User: I'd like to understand the surface that a 68-residue minibinder covers on dTDP-fucosamine acetyltransferase from a Bacillota bacterium. What does it look like, and what holds the starting design there?
Target sequence: MDDLFILQPMVKDQIPAIAEIVAENRVFQRYQYNPQKIIHMLETAYDAKDILLTALENGKVRGFVWMQEQAVFGMSAYVKLIAVDYQHHQRGIGQLLMTAVESIAQKNGPNLFVLTSMDNLIAQKFYLRLGYESIGVIRNYVLPGVDELMMRKTWGSLRKE
Starting binder sequence: MFFIIVAISKRKDGGRGFITVFATVDDEDREELLRLVAEIAKTDDEEERERLIQKLIKMAQELEAKNQ

The two are predicted to dock like this:
């Protein structure tokens, strides 16, 4: 009845499982993320000490989030990737992962940014429910002909004065 | 030391809720928590499973309080 999840920092032997989750996601397939590219990106992020969290159920990876703490203008946190195993969607795993990185981000600054394509209405609704607001459209940004929507959750200003 | 989050998803009237506990742990304590998680996964009896879940929550809370 009750689901038990453990969120913890990613360990290197989890990278192949995460790469499969990302590569099997149709959203990321559009951007041509193949397993080998994802493995390399995650290894680099691990060595760089980025925030990499996994959601585990019974020792099995169900989801993953990658956050960079000083990415936006060198000042604000940014979720680079979030993915949940499609076989386990709608179980609140994405919300759990975002809540965790929001707590971490708040220790270093008052903003967390995300980016999703303008036509990904499911992701947009997900972020809206979590308190993110639309900041603006970055046209033709990652892929030709695909506009990206920047959204942000904020807990205050960068400076008090 | 590193952090771990224990999250239990519960169905409640009108939605789904999480009981979450954040704990900062060393490797030994992490392994102990994960052994209990594995025991819960193997437990089919609902009453015993709930007892083990409450044990897990208490363990995580005590570790977080110890390491603050």
């Amino acid at each position: 009845m009750d689901d038990l999840f453990i969120l913890q920092p990613m360990v290197k032997d989890q990278i192949p499982a995460i790469a499969e989750i990302v590569a099997e996601n149709r959203v990321f397939q559009r951007y041509q993320y193949n397993p080998q590219k994802i493995i390399h990106m995650l290894e680099t992020a691990y060595d760089a000490k980025d925030i990499l969290l996994t959601a585990l159920e019974n020792g099995k990876v169900r989801g993953f989030v990658w956050m960079q703490e000083q990415a936006v203008f060198g000042m604000s946190a940014y979720v680079k990737l979030i993915a949940v195993d499609y076989q386990h969607h709608q179980r609140g795993i994405g919300q759990l992962l975002m809540t965790a990185v929001e707590s971490i981000a708040q220790k270093n600054g008052p903003n967390l940014f995300v980016l999703t394509s303008m036509d990904n209405l499911i992701a947009q609704k997900f972020y809206l429910r979590l308190g993110y607001e639309s900041i603006g459209v970055i046209r033709n940004y990652v892929l030709p002909g695909v506009d990206e929507l920047m959204m942000r959750k904020t807990w205050g200003s960068l400076r008090k004065e | 030391m590193f952090f771990i989050i224990v999250a239990i998803s519960k169905r409640k009237d009108g939605g789904r809720g999480f009981i979450t506990v954040f704990a900062t742990v060393d490797d030994e304590d992490r392994e102990e928590l994960l052994r209990l998680v594995a025991e819960i996964a193997k437990t089919d009896d609902e009453e015993e499973r709930e007892r083990l879940i409450q044990k897990l929550i208490k363990m995580a809370q005590e570790l977080e309080a110890k390491n603050q």

Model: The binder covers the target's first strand, Leu4 to Pro9, together with the loop residues Met1 to Asp3 and Arg91 to Gly92, and Leu96 and Ala100 on a helix. This surface is mostly greasy, with acidic Asp2 and Asp3 at one end. The binder's own first strand pairs with the target's: its Ile5, Ala7 and Ser9 make backbone hydrogen bonds with the target's Leu7, Phe5 and Asp3. Binder helix 1 packs on Leu4 and Ile6. The structures, and the direction in which each edit shifts binding, come from computation; no measurement has confirmed them.

User: Start with Phe18→Leu, on the binder's second strand. Does it render the binder less effective at binding the target?

Model: Yes, much less effective, by prediction, so the starting design remains the incumbent. Phe18 packs on the target's Phe5, Gly92 and Leu96. With Leu18 the model no longer settles on a reliable arrangement, so its contacts can't be read. A likely reason is that leucine is smaller and lacks the aromatic ring that covers this patch.

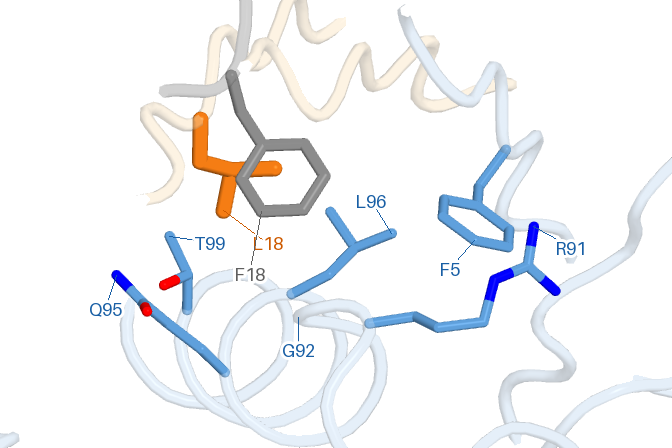
Phe18→Leu near the target's Phe5, Gly92 and Leu96, with the old side chain in gray, the new one in orange and target residues in blue. Here and below, any dashes link polar atoms that lie close in one sampled model; the discussion ignores those that don't recur across predictions.

User: The next trial pairs Phe3→Asn with Ala7→Lys, both on the binder's first strand. Is the variant a stronger binder?

Model: No, it's predicted to be a much weaker one, and the incumbent stays. Phe3 packs on the target's Leu53 and Ile104, while Ala7 packs on Leu96 and pairs with Phe5 through its backbone. Neither new residue has a dependable modelled position. Both edits put polar side chains where nonpolar ones sat, which may be the trouble, but the trial can't say which edit matters more.

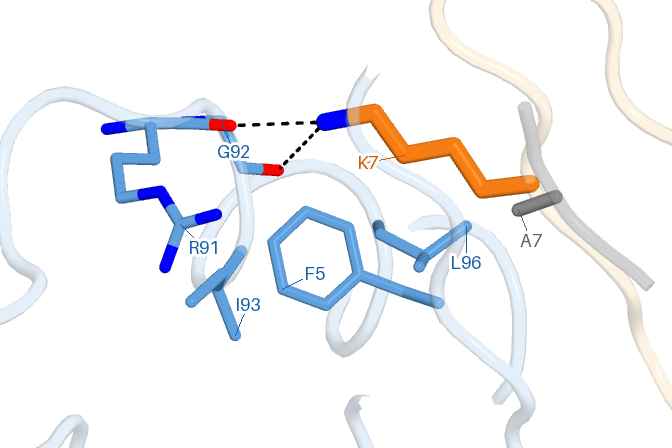
Ala7→Lys, drawn with the target's Phe5, Arg91, Gly92, Ile93 and Leu96.

User: Now Val37→Thr, on helix 1. Is this a worse binder than the incumbent?

Model: Yes, it is predicted to bind worse, and it isn't kept. Val37 packs on the target's Leu4 and Ile6, and Thr37 still touches both. The contact list therefore shows no loss; the likely cost is threonine's polar hydroxyl in a greasy setting.

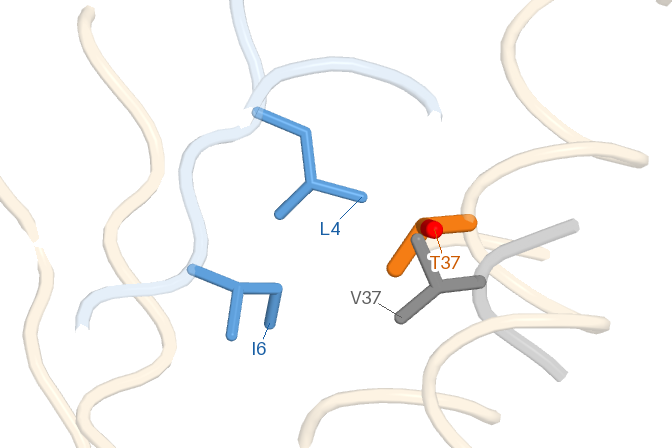
Val37→Thr against the target's Leu4 and Ile6.

User: At the acidic end, consider Ser9→Arg on strand 1. Does it reduce binding to the target?

Model: No, the prediction is that it increases binding, and Arg9 is carried forward in the new incumbent. Ser9 already packs on the target's Asp3 and pairs with its backbone. Arg9 keeps both contacts and adds a salt bridge with Asp3, plus a side-chain hydrogen bond to the backbone of Arg91. Some contacts with Asp2 disappear, including a salt bridge from binder Lys10. The new charge pairing at Asp3 probably outweighs them.

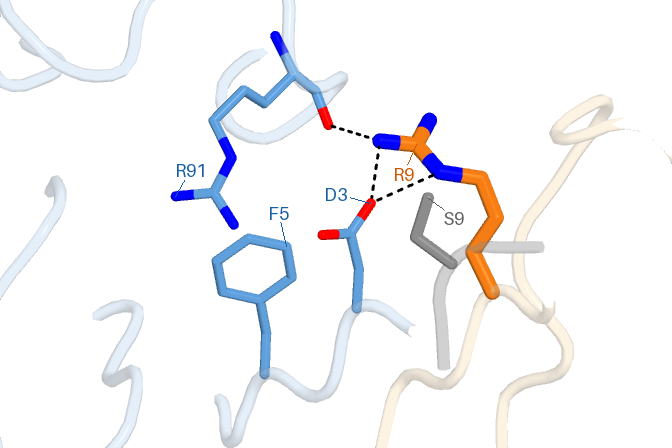
Ser9→Arg beside the target's Asp3, Phe5 and Arg91.

User: If you tried Ile4→Tyr together with Ala7→Met on strand 1, what outcome for binding would you anticipate?

Model: A large decline, according to the predictions, so the incumbent stands. Ile4 packs on the target's Ile6, and Ala7 sits against Leu96 while pairing with Phe5. In the variant, neither replacement has a trustworthy placement. Both new side chains are larger, so crowding is a plausible cause, though the two effects can't be separated.

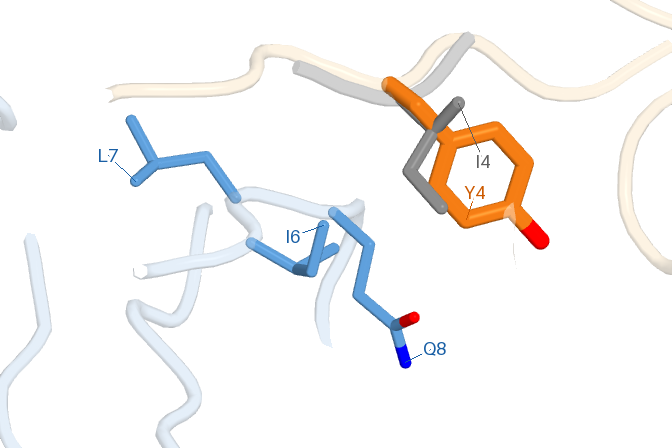
Ile4→Tyr near the target's Ile6, Leu7 and Gln8.

User: Back to position 3, this time with Phe3→Glu alone. Does it render the binder less effective?

Model: No, it is predicted to be more effective, and Glu3 joins Arg9 in the incumbent. Phe3 was packing on the target's Pro9 and Leu53. Glu3 gives that up for a salt bridge with Lys107, a natural match of opposite charges. Nearby, binder Phe2 now packs on Pro9, and Ile4 shifts from Ile6 to Gln8.

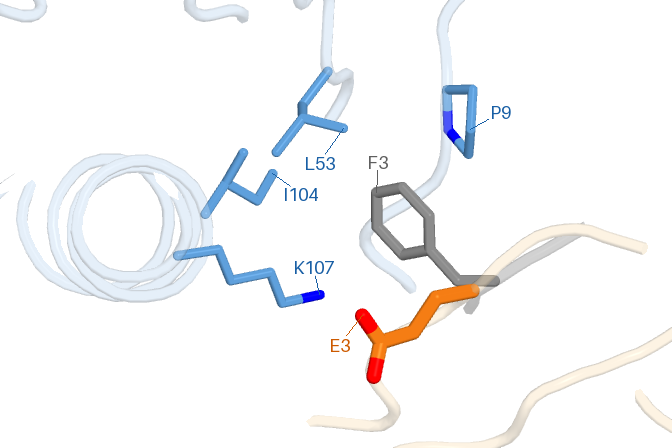
Phe3→Glu with the target's Pro9, Leu53, Ile104 and Lys107.

User: Next come Ala7→Arg on strand 1 and Arg11→Lys in the loop after it. Is that variant a stronger binder?

Model: No, it is expected to be far weaker, and neither edit is kept. Ala7 packs on the target's Leu96 and pairs with Phe5; Arg11 packs on Met1, and its backbone hydrogen-bonds to Asp2. The model can't place either new side chain reliably. Since Arg11→Lys preserves the positive charge, the long, charged Arg7 beside Leu96 is the likelier problem, but this trial doesn't isolate it.

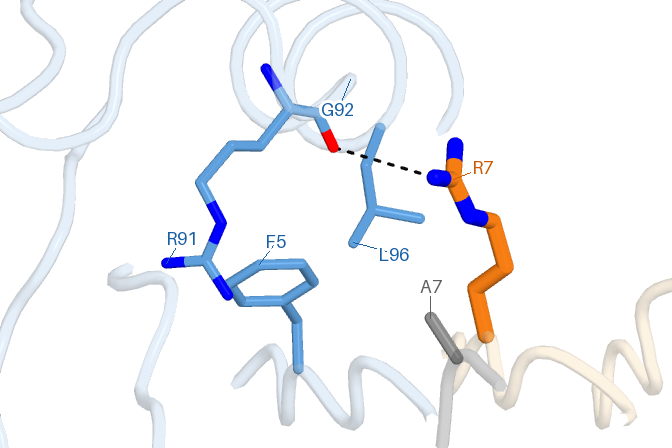
Ala7→Arg near the target's Phe5, Arg91, Gly92 and Leu96.

User: What about Ile5→Trp, in the middle of strand 1? Is the result a worse binder than the incumbent?

Model: Yes, it is predicted to bind worse, so Ile5 stays. Ile5 pairs with the target's Leu7 and packs on Leu7 and Ala100. Trp5 keeps all of that and also reaches Leu53 and Ile104. Elsewhere, though, binder Phe2 loses Pro9 and Leu34 loses Ile6. Perhaps the bulky ring system disturbs its neighbors more than its extra contacts repay.

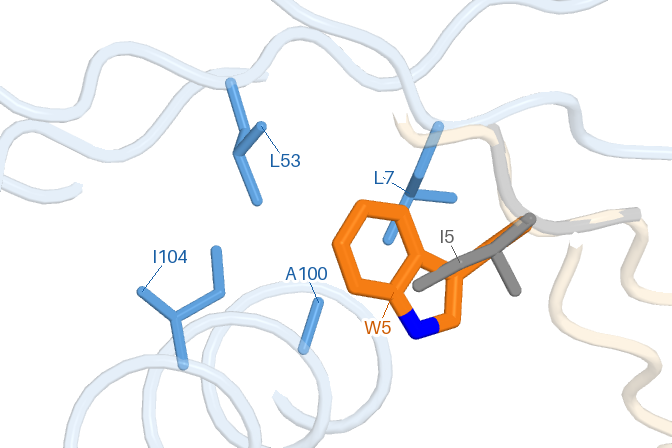
Ile5→Trp among the target's Leu7, Leu53, Ala100 and Ile104.

User: Two helix 1 edits come together next: Arg30→Gln and Val37→Ala. Do they reduce binding?

Model: No, together they are predicted to increase it, and both enter the incumbent. Arg30 had only a marginal contact with the target's Gln8, whereas Gln30 hydrogen-bonds to it. Ala37 keeps Val37's packing on Leu4 but loses Ile6. At the acidic end, binder Arg11 gains a salt bridge with Asp2, and Ala41 gains a backbone hydrogen bond with it. These new polar contacts may account for the gain, but credit can't be divided between the edits.

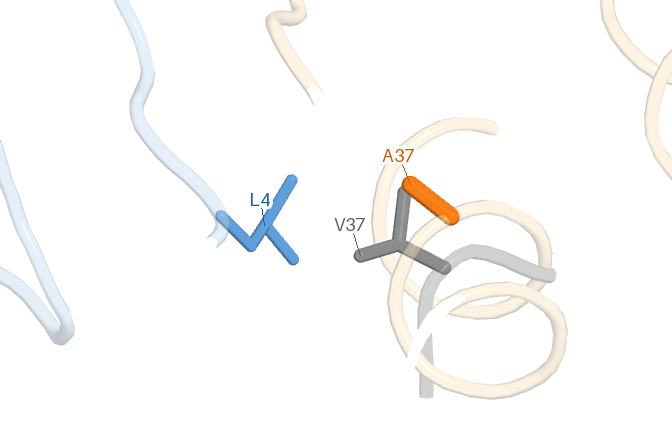
Val37→Ala beside the target's Leu4, with the old binder laid onto the new pose.

User: If you tried Leu34→Phe, also on helix 1, what would you anticipate?

Model: A decline, by prediction, and Leu34 is retained. Leu34 packs on the target's Ile6, and Phe34 does too, so the contacts don't explain the loss. The larger aromatic ring may simply fit less well.

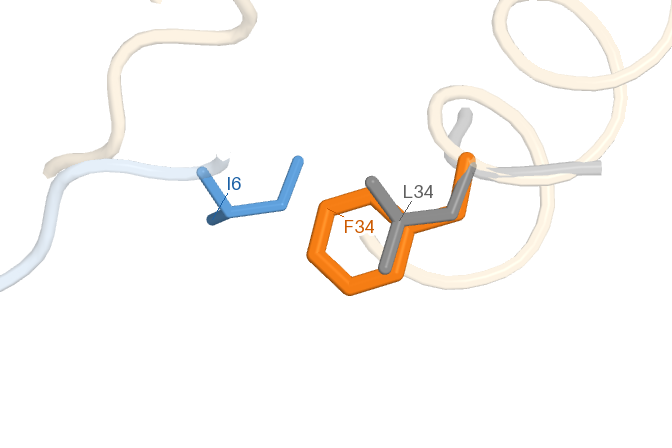
Leu34→Phe against the target's Ile6.

User: Now Ala7→Ser on strand 1 with Phe18→Lys on strand 2. Is the binder less effective?

Model: Yes, much less effective in the predictions, and the incumbent is unchanged. Ala7 and Phe18 both pack on the target's Leu96, and Phe18 also covers Phe5 and Gly92. The model finds no dependable arrangement for Ser7 or Lys18. Replacing an aromatic ring with a charged chain is a plausible cause, but the trial doesn't separate it from the change at Ala7.

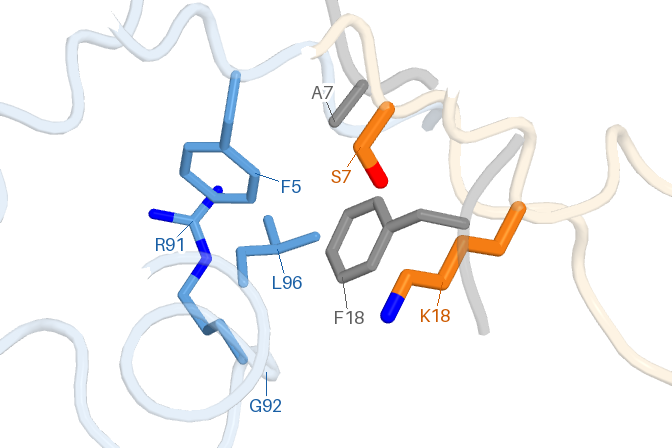
Ala7→Ser and Phe18→Lys near the target's Phe5, Arg91, Gly92 and Leu96.

User: Gly15→Thr lies in a binder loop. Is that variant a stronger binder?

Model: No, it is predicted to be a much weaker binder, so Gly15 remains. Neither Gly15 nor Thr15 has a lasting contact with the target, so the interface offers no explanation. An effect on the loop's own shape is possible, since glycine is unusually flexible.

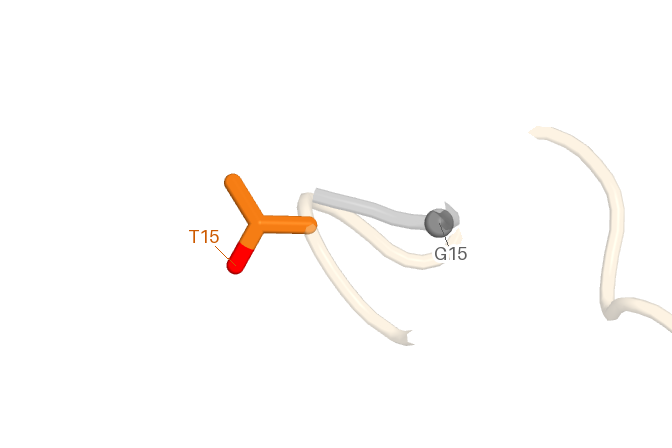
Gly15→Thr in the binder loop, with no target residue close enough to draw.

User: Take Ala7→Arg by itself, on the current incumbent. Is it worse than the incumbent?

Model: Yes, it is predicted to bind far worse, and Ala7 stays. Ala7 still pairs with the target's Phe5 and packs on Leu96; Arg7 has no reliable modelled position. This trial shows that Arg7 is enough to cause a large predicted loss without any change at Arg11. Its size and charge both suit the spot beside Leu96 poorly.

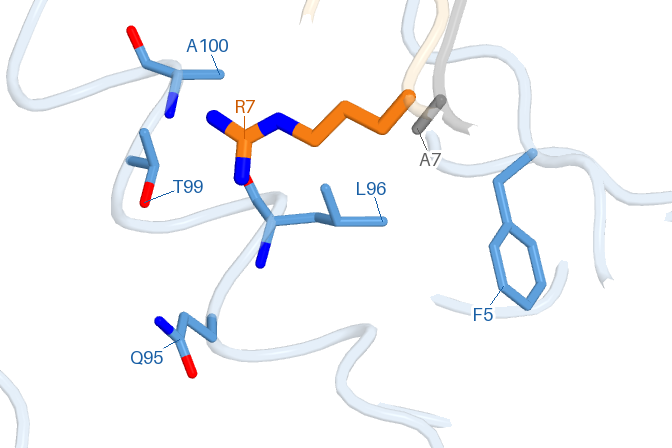
Ala7→Arg with the target's Phe5, Gln95, Leu96, Thr99 and Ala100, laid onto the earlier design's pose.

User: Does Lys10→Trp, in the loop after strand 1, reduce binding?

Model: Yes, the predicted reduction is large, and the edit is dropped. Lys10 has no steady target contact in the incumbent, having lost its salt bridge with Asp2 when Arg9 came in. Trp10 can't be placed with confidence either, so the contacts leave the size of this loss unexplained.

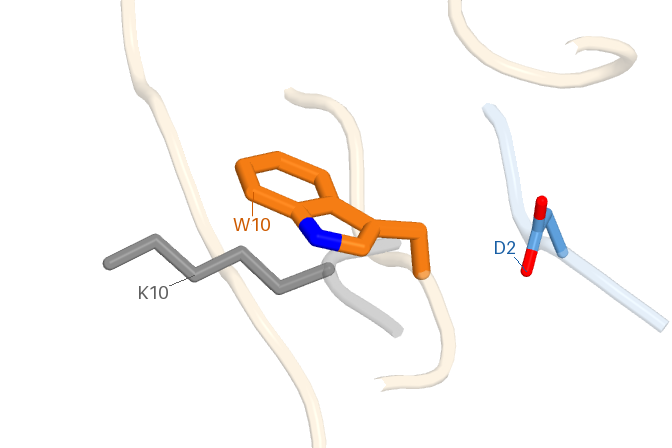
Lys10→Trp near the target's Asp2.

User: If you tried Arg49→Tyr on helix 2, what outcome would you anticipate?

Model: A decline, by prediction, so Arg49 is kept. Arg49 forms a salt bridge with the target's Asp2, while Tyr49 scarcely reaches it. Tyrosine carries no positive charge to pair with the acid, which probably explains the loss.

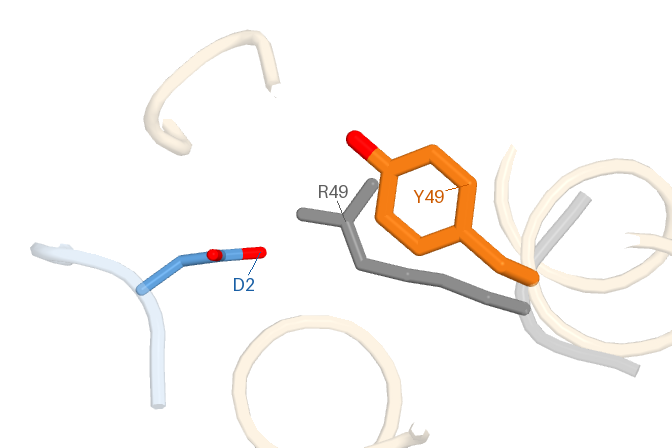
Arg49→Tyr beside the target's Asp2.

User: And Gln54→Glu, also on helix 2? Does it render the binder less effective?

Model: Yes, less effective, the predictions say, and the incumbent holds. Neither Gln54 nor Glu54 keeps a steady contact with the target, so the interface doesn't reveal why. The edit does add a negative charge, but tying the loss to that would be a guess.

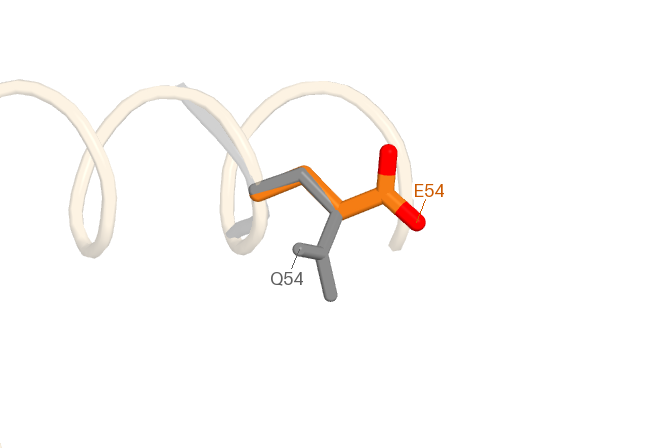
Gln54→Glu on helix 2, with no target residue close enough to draw.

User: Glu3→Asp shortens the acid on strand 1. Is that variant a stronger binder?

Model: No, it is predicted to be much weaker, and Glu3 stays. In the incumbent Glu3 only grazes the target's Leu7, Gln8 and Pro9, without the earlier Lys107 salt bridge, and Asp3 grazes the same three. The charge is unchanged, so charge alone can't be the reason. At the far end, Arg11 loses its salt bridge with Asp2 and Ala41 loses its contacts there, but why so small an edit would do this is unclear.

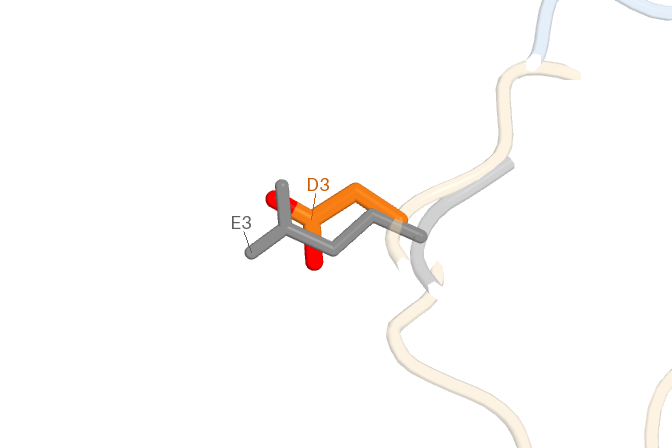
Glu3→Asp on strand 1, with no target residue close enough to draw.

User: Which design is the overall best, then, and how does it hold on?

Model: It is the one carrying Phe3→Glu, Ser9→Arg, Arg30→Gln and Val37→Ala, predicted to bind far better than the start. In its confident modelled interface, strand pairing runs through Ile5, Ala7 and Arg9, and Phe18 covers the target's Phe5, Gly92 and Leu96. Arg9 holds Asp3, Arg11 and Arg49 hold Asp2, and Gln30 bonds to Gln8.
Final binder sequence: MFEIIVAIRKRKDGGRGFITVFATVDDEDQEELLRLAAEIAKTDDEEERERLIQKLIKMAQELEAKNQ

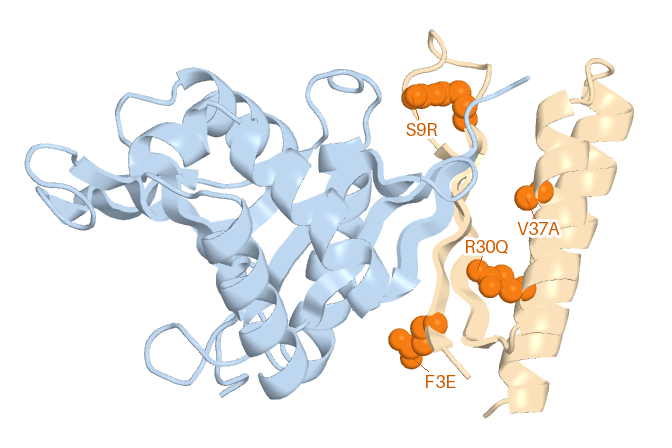
The whole final complex, with the target in pale blue, the binder in pale orange and the side chains that differ from the start as orange spheres.

User: What does this target want from a binder?

Model: The predictions favor a strand that pairs with the target's Leu4 to Pro9, with side chains sized to the surface. Ala7 should stay small and nonpolar beside Leu96: Arg7 alone is costly, and the trials including Lys, Met or Ser there also do badly, though with a second edit each time. Position 18 wants phenylalanine's full ring; leucine falls well short. Ile5 and Leu34 are favored over the bulkier Trp and Phe. At position 37, threonine is disfavored, while alanine does well alongside Gln30.

The acidic end wants positive charge: Arg9 for Asp3, and Arg49 for Asp2, with Arg11 also pairing there. At position 3, glutamate is favored over both phenylalanine and aspartate, for reasons only partly clear. Avoid casual changes away from the contacts too: Gly15, Lys10 and Gln54 all look worth keeping, even though the interface doesn't show why.